The chemical problem here is a mixed surface. The target is a bacterial protein annotated as nitrite reductase (cytochrome; ammonia-forming), though the sequence may be only one domain of it. The site presents phenylalanines and methionines on helices, acidic side chains among them, and a nearby loop with exposed backbone. An antibody must cover the greasy parts without leaving the charges unanswered. Every structure and outcome below is computed, taken from a model's view of the interface and not from a laboratory measurement.

Target sequence: MAGGRTEGSRGGHPAPDLELRNRALDELVALIHDLAASRTGGRSDEALAGARALQRKAQFMVDFVEAENSMGFHAPQEAARILGEAIDYARQGQLALRGELSPRP

Starting antibody, heavy-chain then light-chain variable domain: VH: QVQLVQSGAEVKKPGSSVKVSCKASGGDEEKFFEIWVRQAPGQGLEWMGRIPDIFEFSNYAQKFQGRVTITADKSTTTAYMELSSLRSEDTAVYYCARLGFKRRGKKTMDWGQGTLVTVSS VL: DIQMTQSPSTLSASVGDRVTITCRASQSIGNSLAWYQQKPGKAPKLLIYKAKTLPSGVPSRFSGSGSGTEFTLTISSLQPDDFATYYCQQIYQGDRTFGQGTKLEIK

Computed backbone of the complex, before any changes:
């Protein structure tokens, strides 16, 4: 599972690293849903392999940042870079599934 | 709880390299992070780095940048710390540690028993 | 680089005493501070993370306080088992620097 989503609450302005984490989680959830839909639509394991690898990579990156953050072992610049890469991998996975399902006009 | 067993003590010559292993057994934590610290005889603790992952996210202390590589083998649940270009100042006990992660609940940290590396000519 | 300075370097106290160890960071680290206990010949043990949170198995006589640049580890009633060296560590950025340690000697 993609891990828990957390809403910021202080002063109506979520902390920037929390916002970035929530964005990464949203993209990861979208990829997970797209993988499930593609499998239900009859795609083979081979056709899904690339997107699954990207999902695992993005999931690991989010989990890494969450665990460090939970213990206070935090580096905001490094966390932002890691979360940005997780977002990118999750979006690449989504695009890979579209390329296999529906060529672009 | 996970048990961390490190490789045995080593005696090395200056200029050589050492690779210390840290094998995890038991435990069923969902996720974890590994860190490496060392302690020279009679001295305090010194952070070396955190677990590198397959995505090139390594963090090493500046002092060790270029000389240390921390890797993990998921299939054997073993992490490795390799330190190159050894000098006498690298004589220390080297520790691996893991921080276990659960979505809810307090964190726990498990430590290896330490590996003495002696660098002498 | 963030320097961590512990005080005192050595502390002597009697069983039952309330003991306070201070850790100061050269710049703000928020709550990204851990405390460790180490007994001679053994690996360190995590006592506190996130400045104030006790992991499972750590006795409640240990507590942490502070944020930003100044942090305190308190032992409310010193026990014989608390003889050890204590380290703070910033885990905010860079070199994740340890303090130089505080040796607690029990009279």

Numbering runs sequentially along each chain. Residues labelled heavy-chain or light-chain are the antibody's; the others are the target's. The helices supply F60, F64 and M71 as well as D63, E68 and E78; the loops supply G72, F73 and H74.

The first mutant carries four edits: K to I at position 31, I to A at position 54 and F to T at position 57 in the heavy-chain, and G to S at position 30 in the light-chain. The starting antibody has no reliable modelled placement, so its old contacts cannot be named. Introduced into the parent sequence, the four edits are predicted to produce a large gain in binding to the target, and they are carried forward. Heavy-chain I31 now rests against F60, D63 and F64, while the other three new residues make no lasting contact. An uncharged, greasy side chain probably suits the two phenylalanines better than lysine, but the edits arrive together and the credit stays shared.

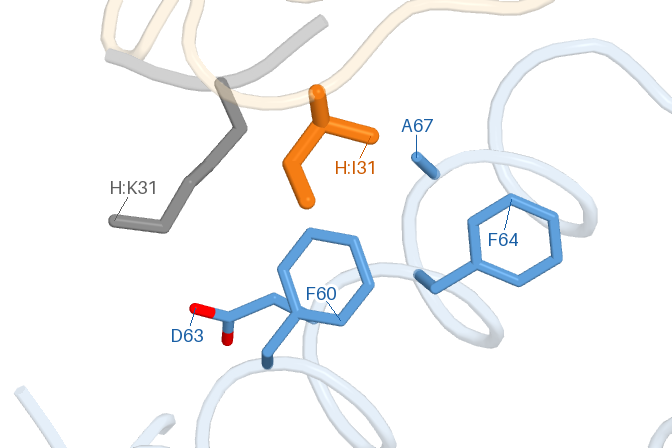
Heavy-chain K to I at position 31, with the old side chain in gray, the new one in orange and target residues F60, D63, F64 and A67 in blue. Throughout, dashed lines are the polar contacts of just the one model drawn; the text goes by what most predictions agree on, which may be fewer bonds.

Next come heavy-chain N to M at position 59 and light-chain Y to N at position 92. Heavy-chain N59 has no lasting contact; light-chain Y92 lies against H74 and hydrogen-bonds to it through its own backbone. The pair is predicted to weaken binding, so the parent sequence stands. Heavy-chain M59 only grazes A75 and E78, and light-chain N92 only grazes H74. Asparagine's smaller side chain probably covers the histidine less well. Elsewhere, heavy-chain K107 gains contact with M71, and light-chain K50 loses a hydrogen bond to the backbone of N69.

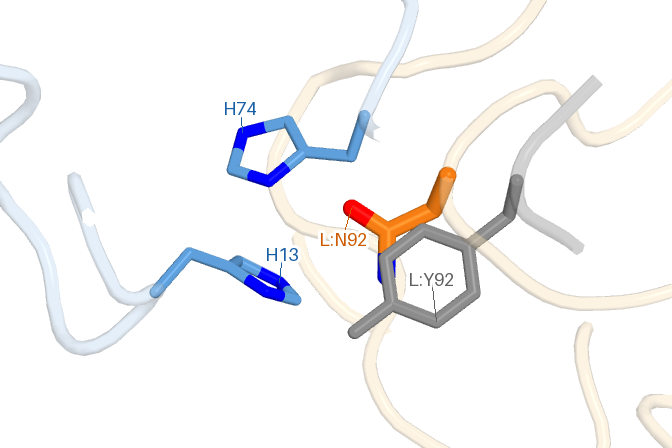
Light-chain Y to N at position 92, near target residues H13 and H74.

The next mutant combines heavy-chain F to I at position 33 and E to D at position 56 with light-chain Y to D at position 92 and R to Y at position 96. Heavy-chain F33 touches F64, A67, E68 and M71, and heavy-chain E56 sits against E78 despite their like charges. Light-chain Y92 holds H74, while the R96 side chain covers F73 and hydrogen-bonds to the backbone of H74. The mutant is predicted to engage the target far less strongly than the parent sequence does, and it is dropped. The model no longer places it dependably, so no new contacts can be read. Losing the aromatic ring at heavy-chain 33 may contribute, but four edits share the result.

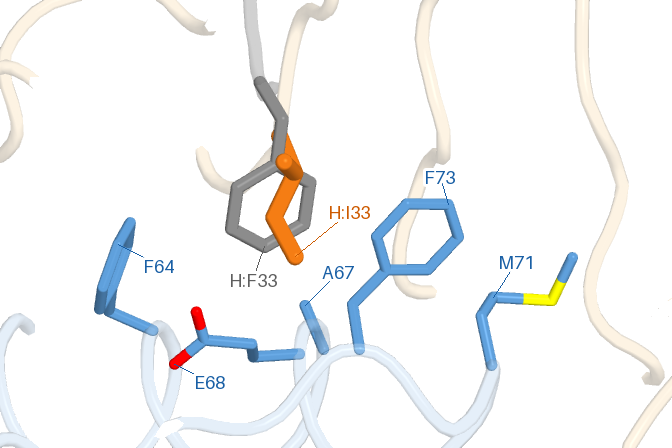
Heavy-chain F to I at position 33, with target residues F64, A67, E68, M71 and F73.

Now heavy-chain R50 becomes Y, light-chain Y49 becomes N and light-chain Y92 becomes S. Heavy-chain R50 forms salt bridges with E68 and E78 and lies against F73; light-chain Y49 covers M71, and Y92 again meets H74. Introduced into the parent sequence, these edits are predicted to produce a large loss in binding to the target. They are not kept, and the modelled placement is again unreliable. Tyrosine lacks arginine's broad, positively charged end, which seems suited to two acids and a ring at once. That is an inference, with two other edits present.

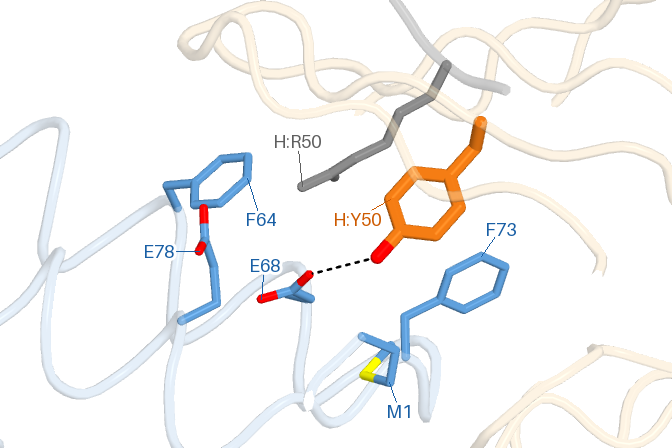
Heavy-chain R to Y at position 50, with target residues M1, F64, E68, F73 and E78.

Four edits follow: heavy-chain D to N at position 53 and F to Y at position 55, and light-chain Y to F at position 92 and R to K at position 96. Heavy-chain D53 just brushes F64, but F55 nestles among F60, M61, F64 and I82. Light-chain Y92 and R96 hold H74, with R96 also against F73. The combination is predicted to weaken binding greatly, leaving the parent sequence in place. Without a trustworthy placement, the new contacts stay unknown. The hydroxyl added at heavy-chain 55 may suit that greasy setting poorly, but nothing here isolates it.

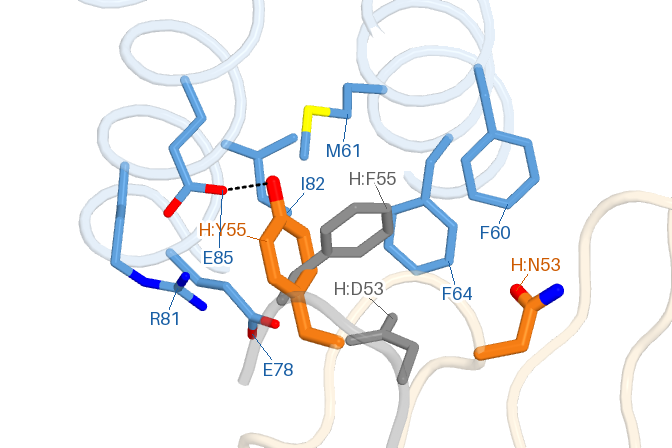
Heavy-chain F to Y at position 55 and D to N at position 53, with target residues F60, M61, F64, E78, R81, I82 and E85.

The next mutant has two heavy-chain edits, F to M at position 33 and R to K at position 50. The old phenylalanine touches F64, A67, E68 and M71; the old arginine pairs with E68 and E78 and covers F73. This mutant is predicted to engage the target far less strongly than the parent sequence does, and is set aside with no dependable placement. Lysine keeps the positive charge, so loss of charge cannot be the explanation. Methionine is greasy but not aromatic, which again hints that the ring at heavy-chain 33 matters.

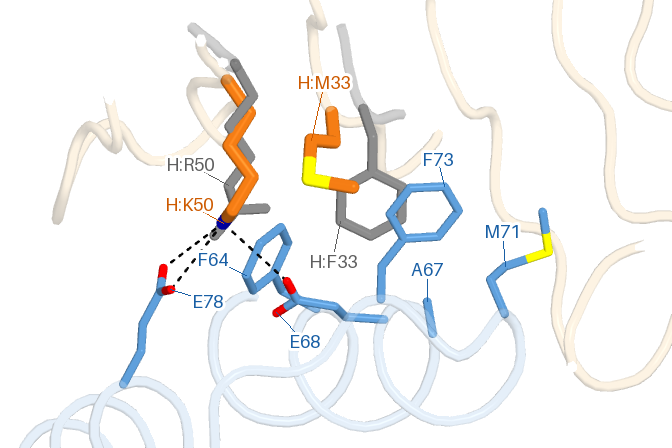
Heavy-chain F to M at position 33 and R to K at position 50, with target residues F64, A67, E68, M71, F73 and E78.

Here heavy-chain F33 becomes V, heavy-chain F101 becomes K and light-chain R96 becomes Y. Heavy-chain F33 has the contacts just described, F101 covers A67, and light-chain R96 serves F73 and H74. Introduced into the parent sequence, the three edits are predicted to produce a large loss in binding to the target, so none is retained. The new contacts cannot be read. A charged lysine is a doubtful replacement for a ring against alanine, though its share of the loss is unresolved.

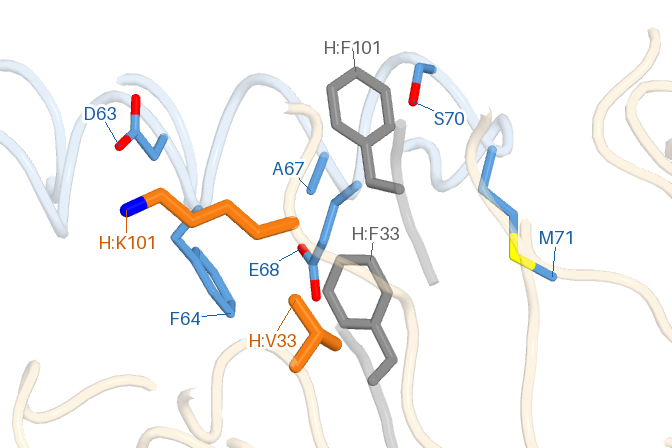
Heavy-chain F to V at position 33 and F to K at position 101, with target residues D63, F64, A67, E68, S70 and M71.

Another mutant joins heavy-chain E to G at position 56 and L to R at position 99 with light-chain R to F at position 96. Heavy-chain E56 lies beside E78, L99 covers M71, and light-chain R96 reaches F73 and the backbone of H74. These edits are predicted to weaken binding greatly, and the parent sequence remains. No reliable placement survives. Phenylalanine at light-chain 96 cannot make the side-chain hydrogen bond to H74, and arginine at heavy-chain 99 brings charge to a greasy contact; either could contribute.

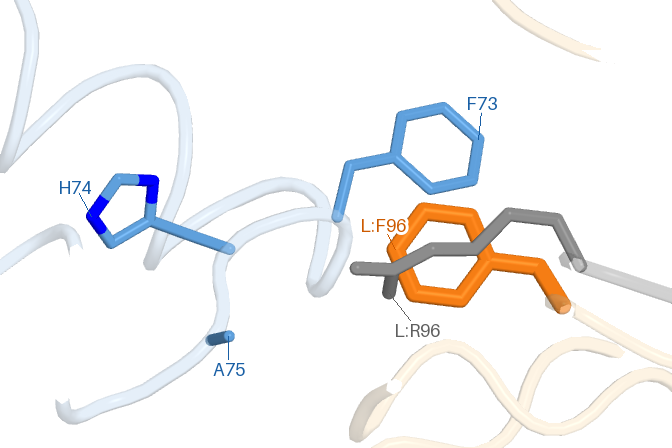
Light-chain R to F at position 96, with target residues F73, H74 and A75.

Now heavy-chain E56 becomes Y and light-chain Y92 becomes S. The glutamate sits against like-charged E78, and the tyrosine holds H74. The mutant is predicted to engage the target far less strongly than the parent sequence does, and it is not carried forward. With no dependable placement, the contacts do not explain why removing an apparent charge clash fails to help. Serine's small side chain offers H74 less cover, which may be part of it.

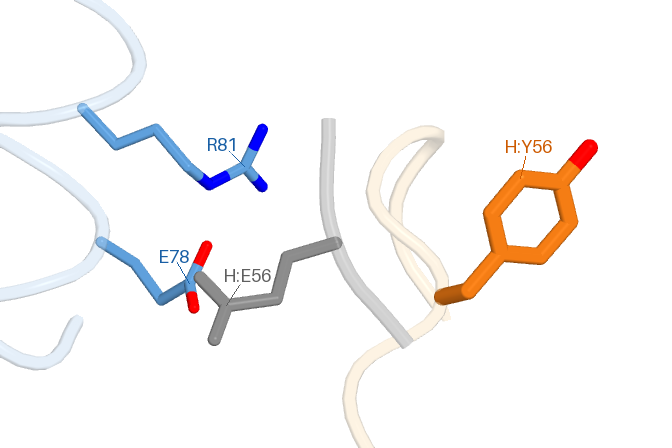
Heavy-chain E to Y at position 56, with target residues E78 and R81.

Three heavy-chain edits come next: F to V at position 33, L to F at position 99 and F to K at position 101. The originals touch F64, A67, E68 and M71 (F33), M71 (L99) and A67 (F101). Introduced into the parent sequence, they are predicted to produce a large loss in binding to the target, and are discarded without a reliable placement. The valine and lysine edits also occur together in an earlier failed mutant; which one does the harm remains open.

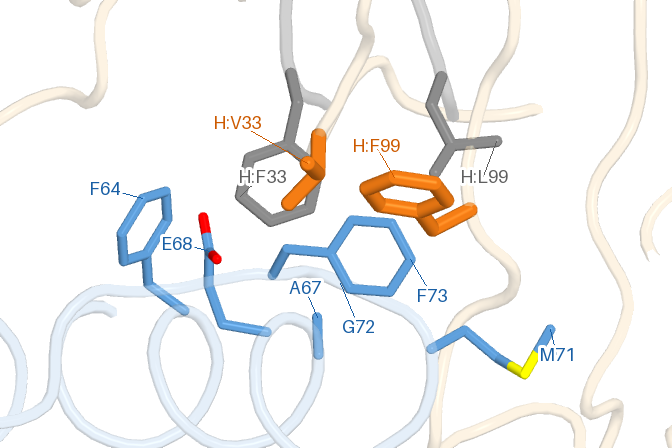
Heavy-chain F to V at position 33 and L to F at position 99, with target residues F64, A67, E68, M71, G72 and F73.

This mutant pairs heavy-chain L to F at position 99 with light-chain R to Y at position 96. The leucine covers M71; the arginine covers F73 and hydrogen-bonds to the backbone of H74. The two edits are predicted to improve binding, and become part of the parent sequence. Both new residues keep the old contacts. Heavy-chain W47 now meets F73, T57 meets R81 and K107 meets M71, while light-chain K50 loses its bond to N69. Aromatic side chains probably suit M71 and F73, but the pair shares the credit.

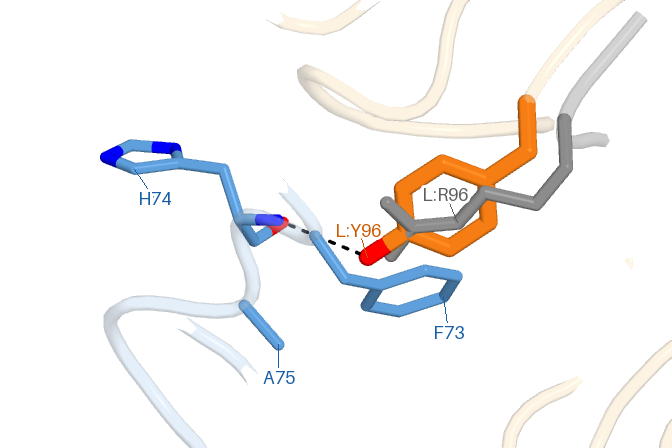
Light-chain R to Y at position 96, with target residues F73, H74 and A75.

On this new parent sequence, the edits are heavy-chain I to F at position 31, P to Y at position 52 and F to N at position 99, plus light-chain I to G at position 91. Heavy-chain I31 touches F60, D63 and F64; P52 touches F64; F99 touches M71. Light-chain I91 lies against G72 and F73 and shares a backbone-to-backbone hydrogen bond with H74. The mutant is predicted to engage the target far less strongly than the parent sequence does, so all four are dropped. Its placement is undependable. Polar asparagine is a poor match for M71, one possible cause among several.

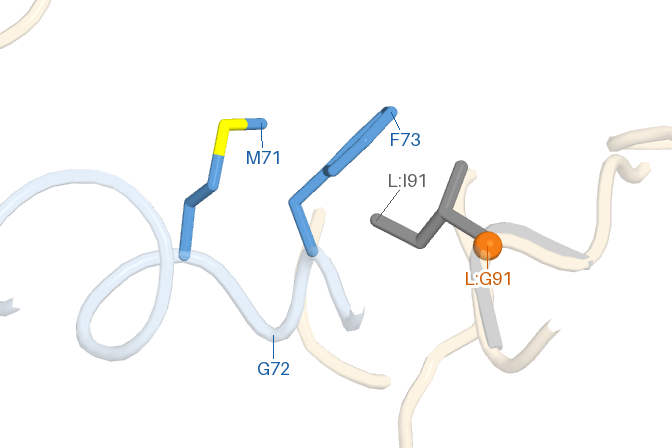
Light-chain I to G at position 91, with the mutant laid onto the earlier design's pose beside target residues M71, G72 and F73.

Next, heavy-chain E30 becomes Y, heavy-chain P52 becomes A and light-chain I91 becomes G. The glutamate only skims F60, the proline touches F64, and the isoleucine has the contacts just given. Introduced into the parent sequence, the edits are predicted to produce a gain in binding to the target, and all three are kept. Heavy-chain Y30 reaches M1, A52 stays on F64, and light-chain G91 keeps its backbone bond. Heavy-chain T57 gains a hydrogen bond to E78, light-chain S32 gains one to H74, and Q89 meets F73. In exchange, heavy-chain F33 leaves F64, and W47 and R50 leave F73. Glycine may make room for Q89, but the gain belongs to the set.

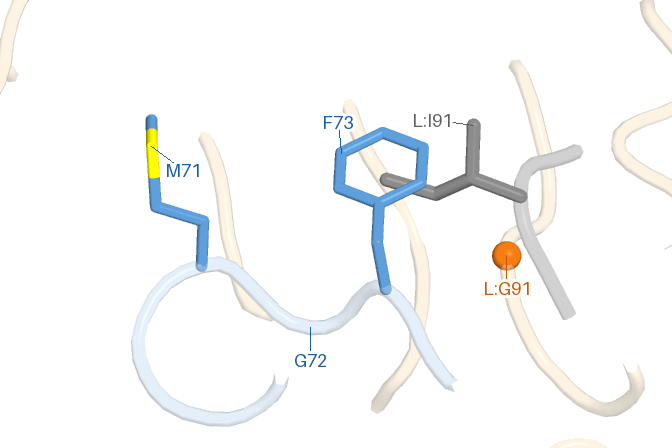
Light-chain I to G at position 91, with target residues M71, G72 and F73.

The following mutant has heavy-chain K to W at position 107 and light-chain Q to H at position 93 and Y to M at position 96. The lysine touches S70 and M71, the glutamine P76, and the tyrosine F73 and H74, including the H74 backbone. The trio is predicted to weaken binding greatly and is rejected. The whole modelled pose shifts: heavy-chain W107 meets D63, E66 and A67, F32 takes up F60 and F64, F33 regains A67, and I31 loses F60, D63 and F64. Light-chain H93 finds no lasting contact, and M96 keeps only F73. Tryptophan's bulk may drive the shift, while methionine cannot replace tyrosine's hydrogen bond.

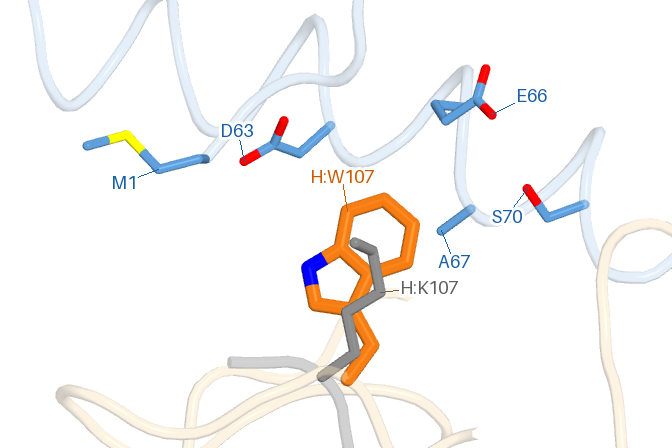
Heavy-chain K to W at position 107, with the old binder laid onto the new pose beside target residues M1, D63, E66, A67 and S70.

Four edits are then combined: heavy-chain F to L at position 33, and light-chain S to D at position 30, N to L at position 31 and Y to H at position 96. Heavy-chain F33 now touches E68 and F73; light-chain S30 and N31 merely skirt G12 and G11, and Y96 holds F73 and H74. The mutant is predicted to engage the target far less strongly than the parent sequence does, which stays unchanged. No dependable placement remains. Leucine, too, lacks the aromatic ring, a plausible but unisolated cause.

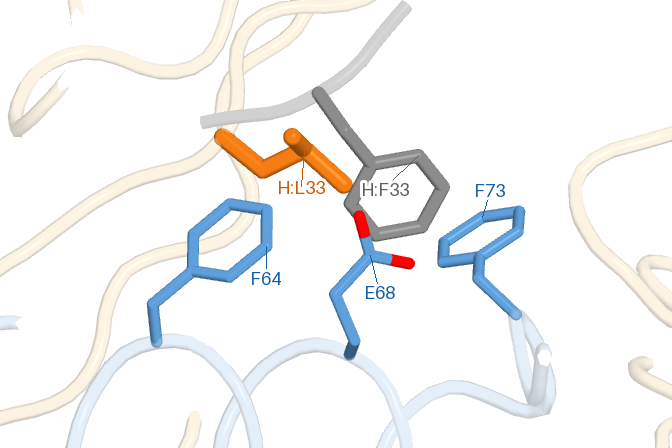
Heavy-chain F to L at position 33, with target residues F64, E68 and F73.

Finally, heavy-chain F55 becomes N, light-chain G91 becomes V and light-chain G94 becomes R. The phenylalanine fills the space among F60, M61, F64 and I82; both glycines share backbone hydrogen bonds with H74. Introduced into the parent sequence, the edits are predicted to produce a loss in binding to the target, and are not adopted. Heavy-chain N55 keeps I82 and bonds to E85, light-chain V91 adds F73 while keeping its backbone bond, and R94 forms a salt bridge with E78. Heavy-chain F33 and A54 gain F64, and A54 gains I82 but leaves F60; the hydrogen bonds of heavy-chain T57 to E78 and light-chain S32 to H74 disappear. Small, polar asparagine probably fills the greasy space poorly, and the new polar contacts do not make up for the losses.

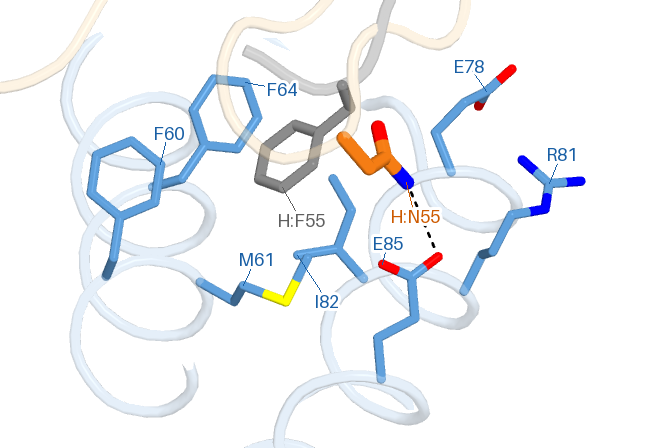
Heavy-chain F to N at position 55, with target residues F60, M61, F64, E78, R81, I82 and E85.

The overall best is therefore the mutant that added heavy-chain Y30 and A52 and light-chain G91, with a large predicted improvement over the starting antibody.

Final antibody, heavy-chain then light-chain: VH: QVQLVQSGAEVKKPGSSVKVSCKASGGDEYIFFEIWVRQAPGQGLEWMGRIADAFETSNYAQKFQGRVTITADKSTTTAYMELSSLRSEDTAVYYCARFGFKRRGKKTMDWGQGTLVTVSS VL: DIQMTQSPSTLSASVGDRVTITCRASQSISNSLAWYQQKPGKAPKLLIYKAKTLPSGVPSRFSGSGSGTEFTLTISSLQPDDFATYYCQQGYQGDYTFGQGTKLEIK

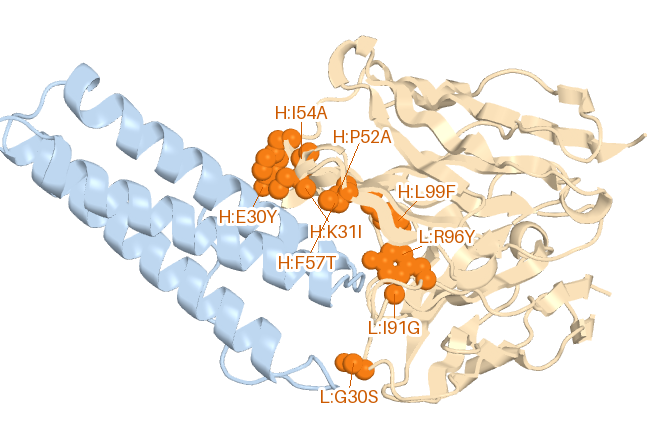
The whole final complex, with the target in pale blue, the binder in pale orange and the side chains that differ from the start as orange spheres.

What does this target want from a binder? The predictions favor a greasy heavy-chain surface over the helices: isoleucine at 31 for F60 and F64, phenylalanine at 55 for F60, M61, F64 and I82, and aromatic rings at 33, 99 and 101. At 33, isoleucine, methionine, valine and leucine all accompany large predicted losses, though never alone. Heavy-chain R50 answers E68 and E78; neither tyrosine nor lysine replaces it successfully in the combinations tried.

On the light-chain, the predictions favor tyrosine at 96, covering F73 and bonding to the H74 backbone, and glycine at 91, whose backbone still reaches H74. Tyrosine is also the safer choice at 92, where every replacement accompanies a loss. Avoid polar or charged side chains facing the phenylalanines and methionines, and be wary of bulk at heavy-chain 107. Do not assume that removing heavy-chain E56 from beside E78 will help: aspartate, glycine and tyrosine all appear in losing combinations. Because most edits came in groups, these are preferences to test one at a time.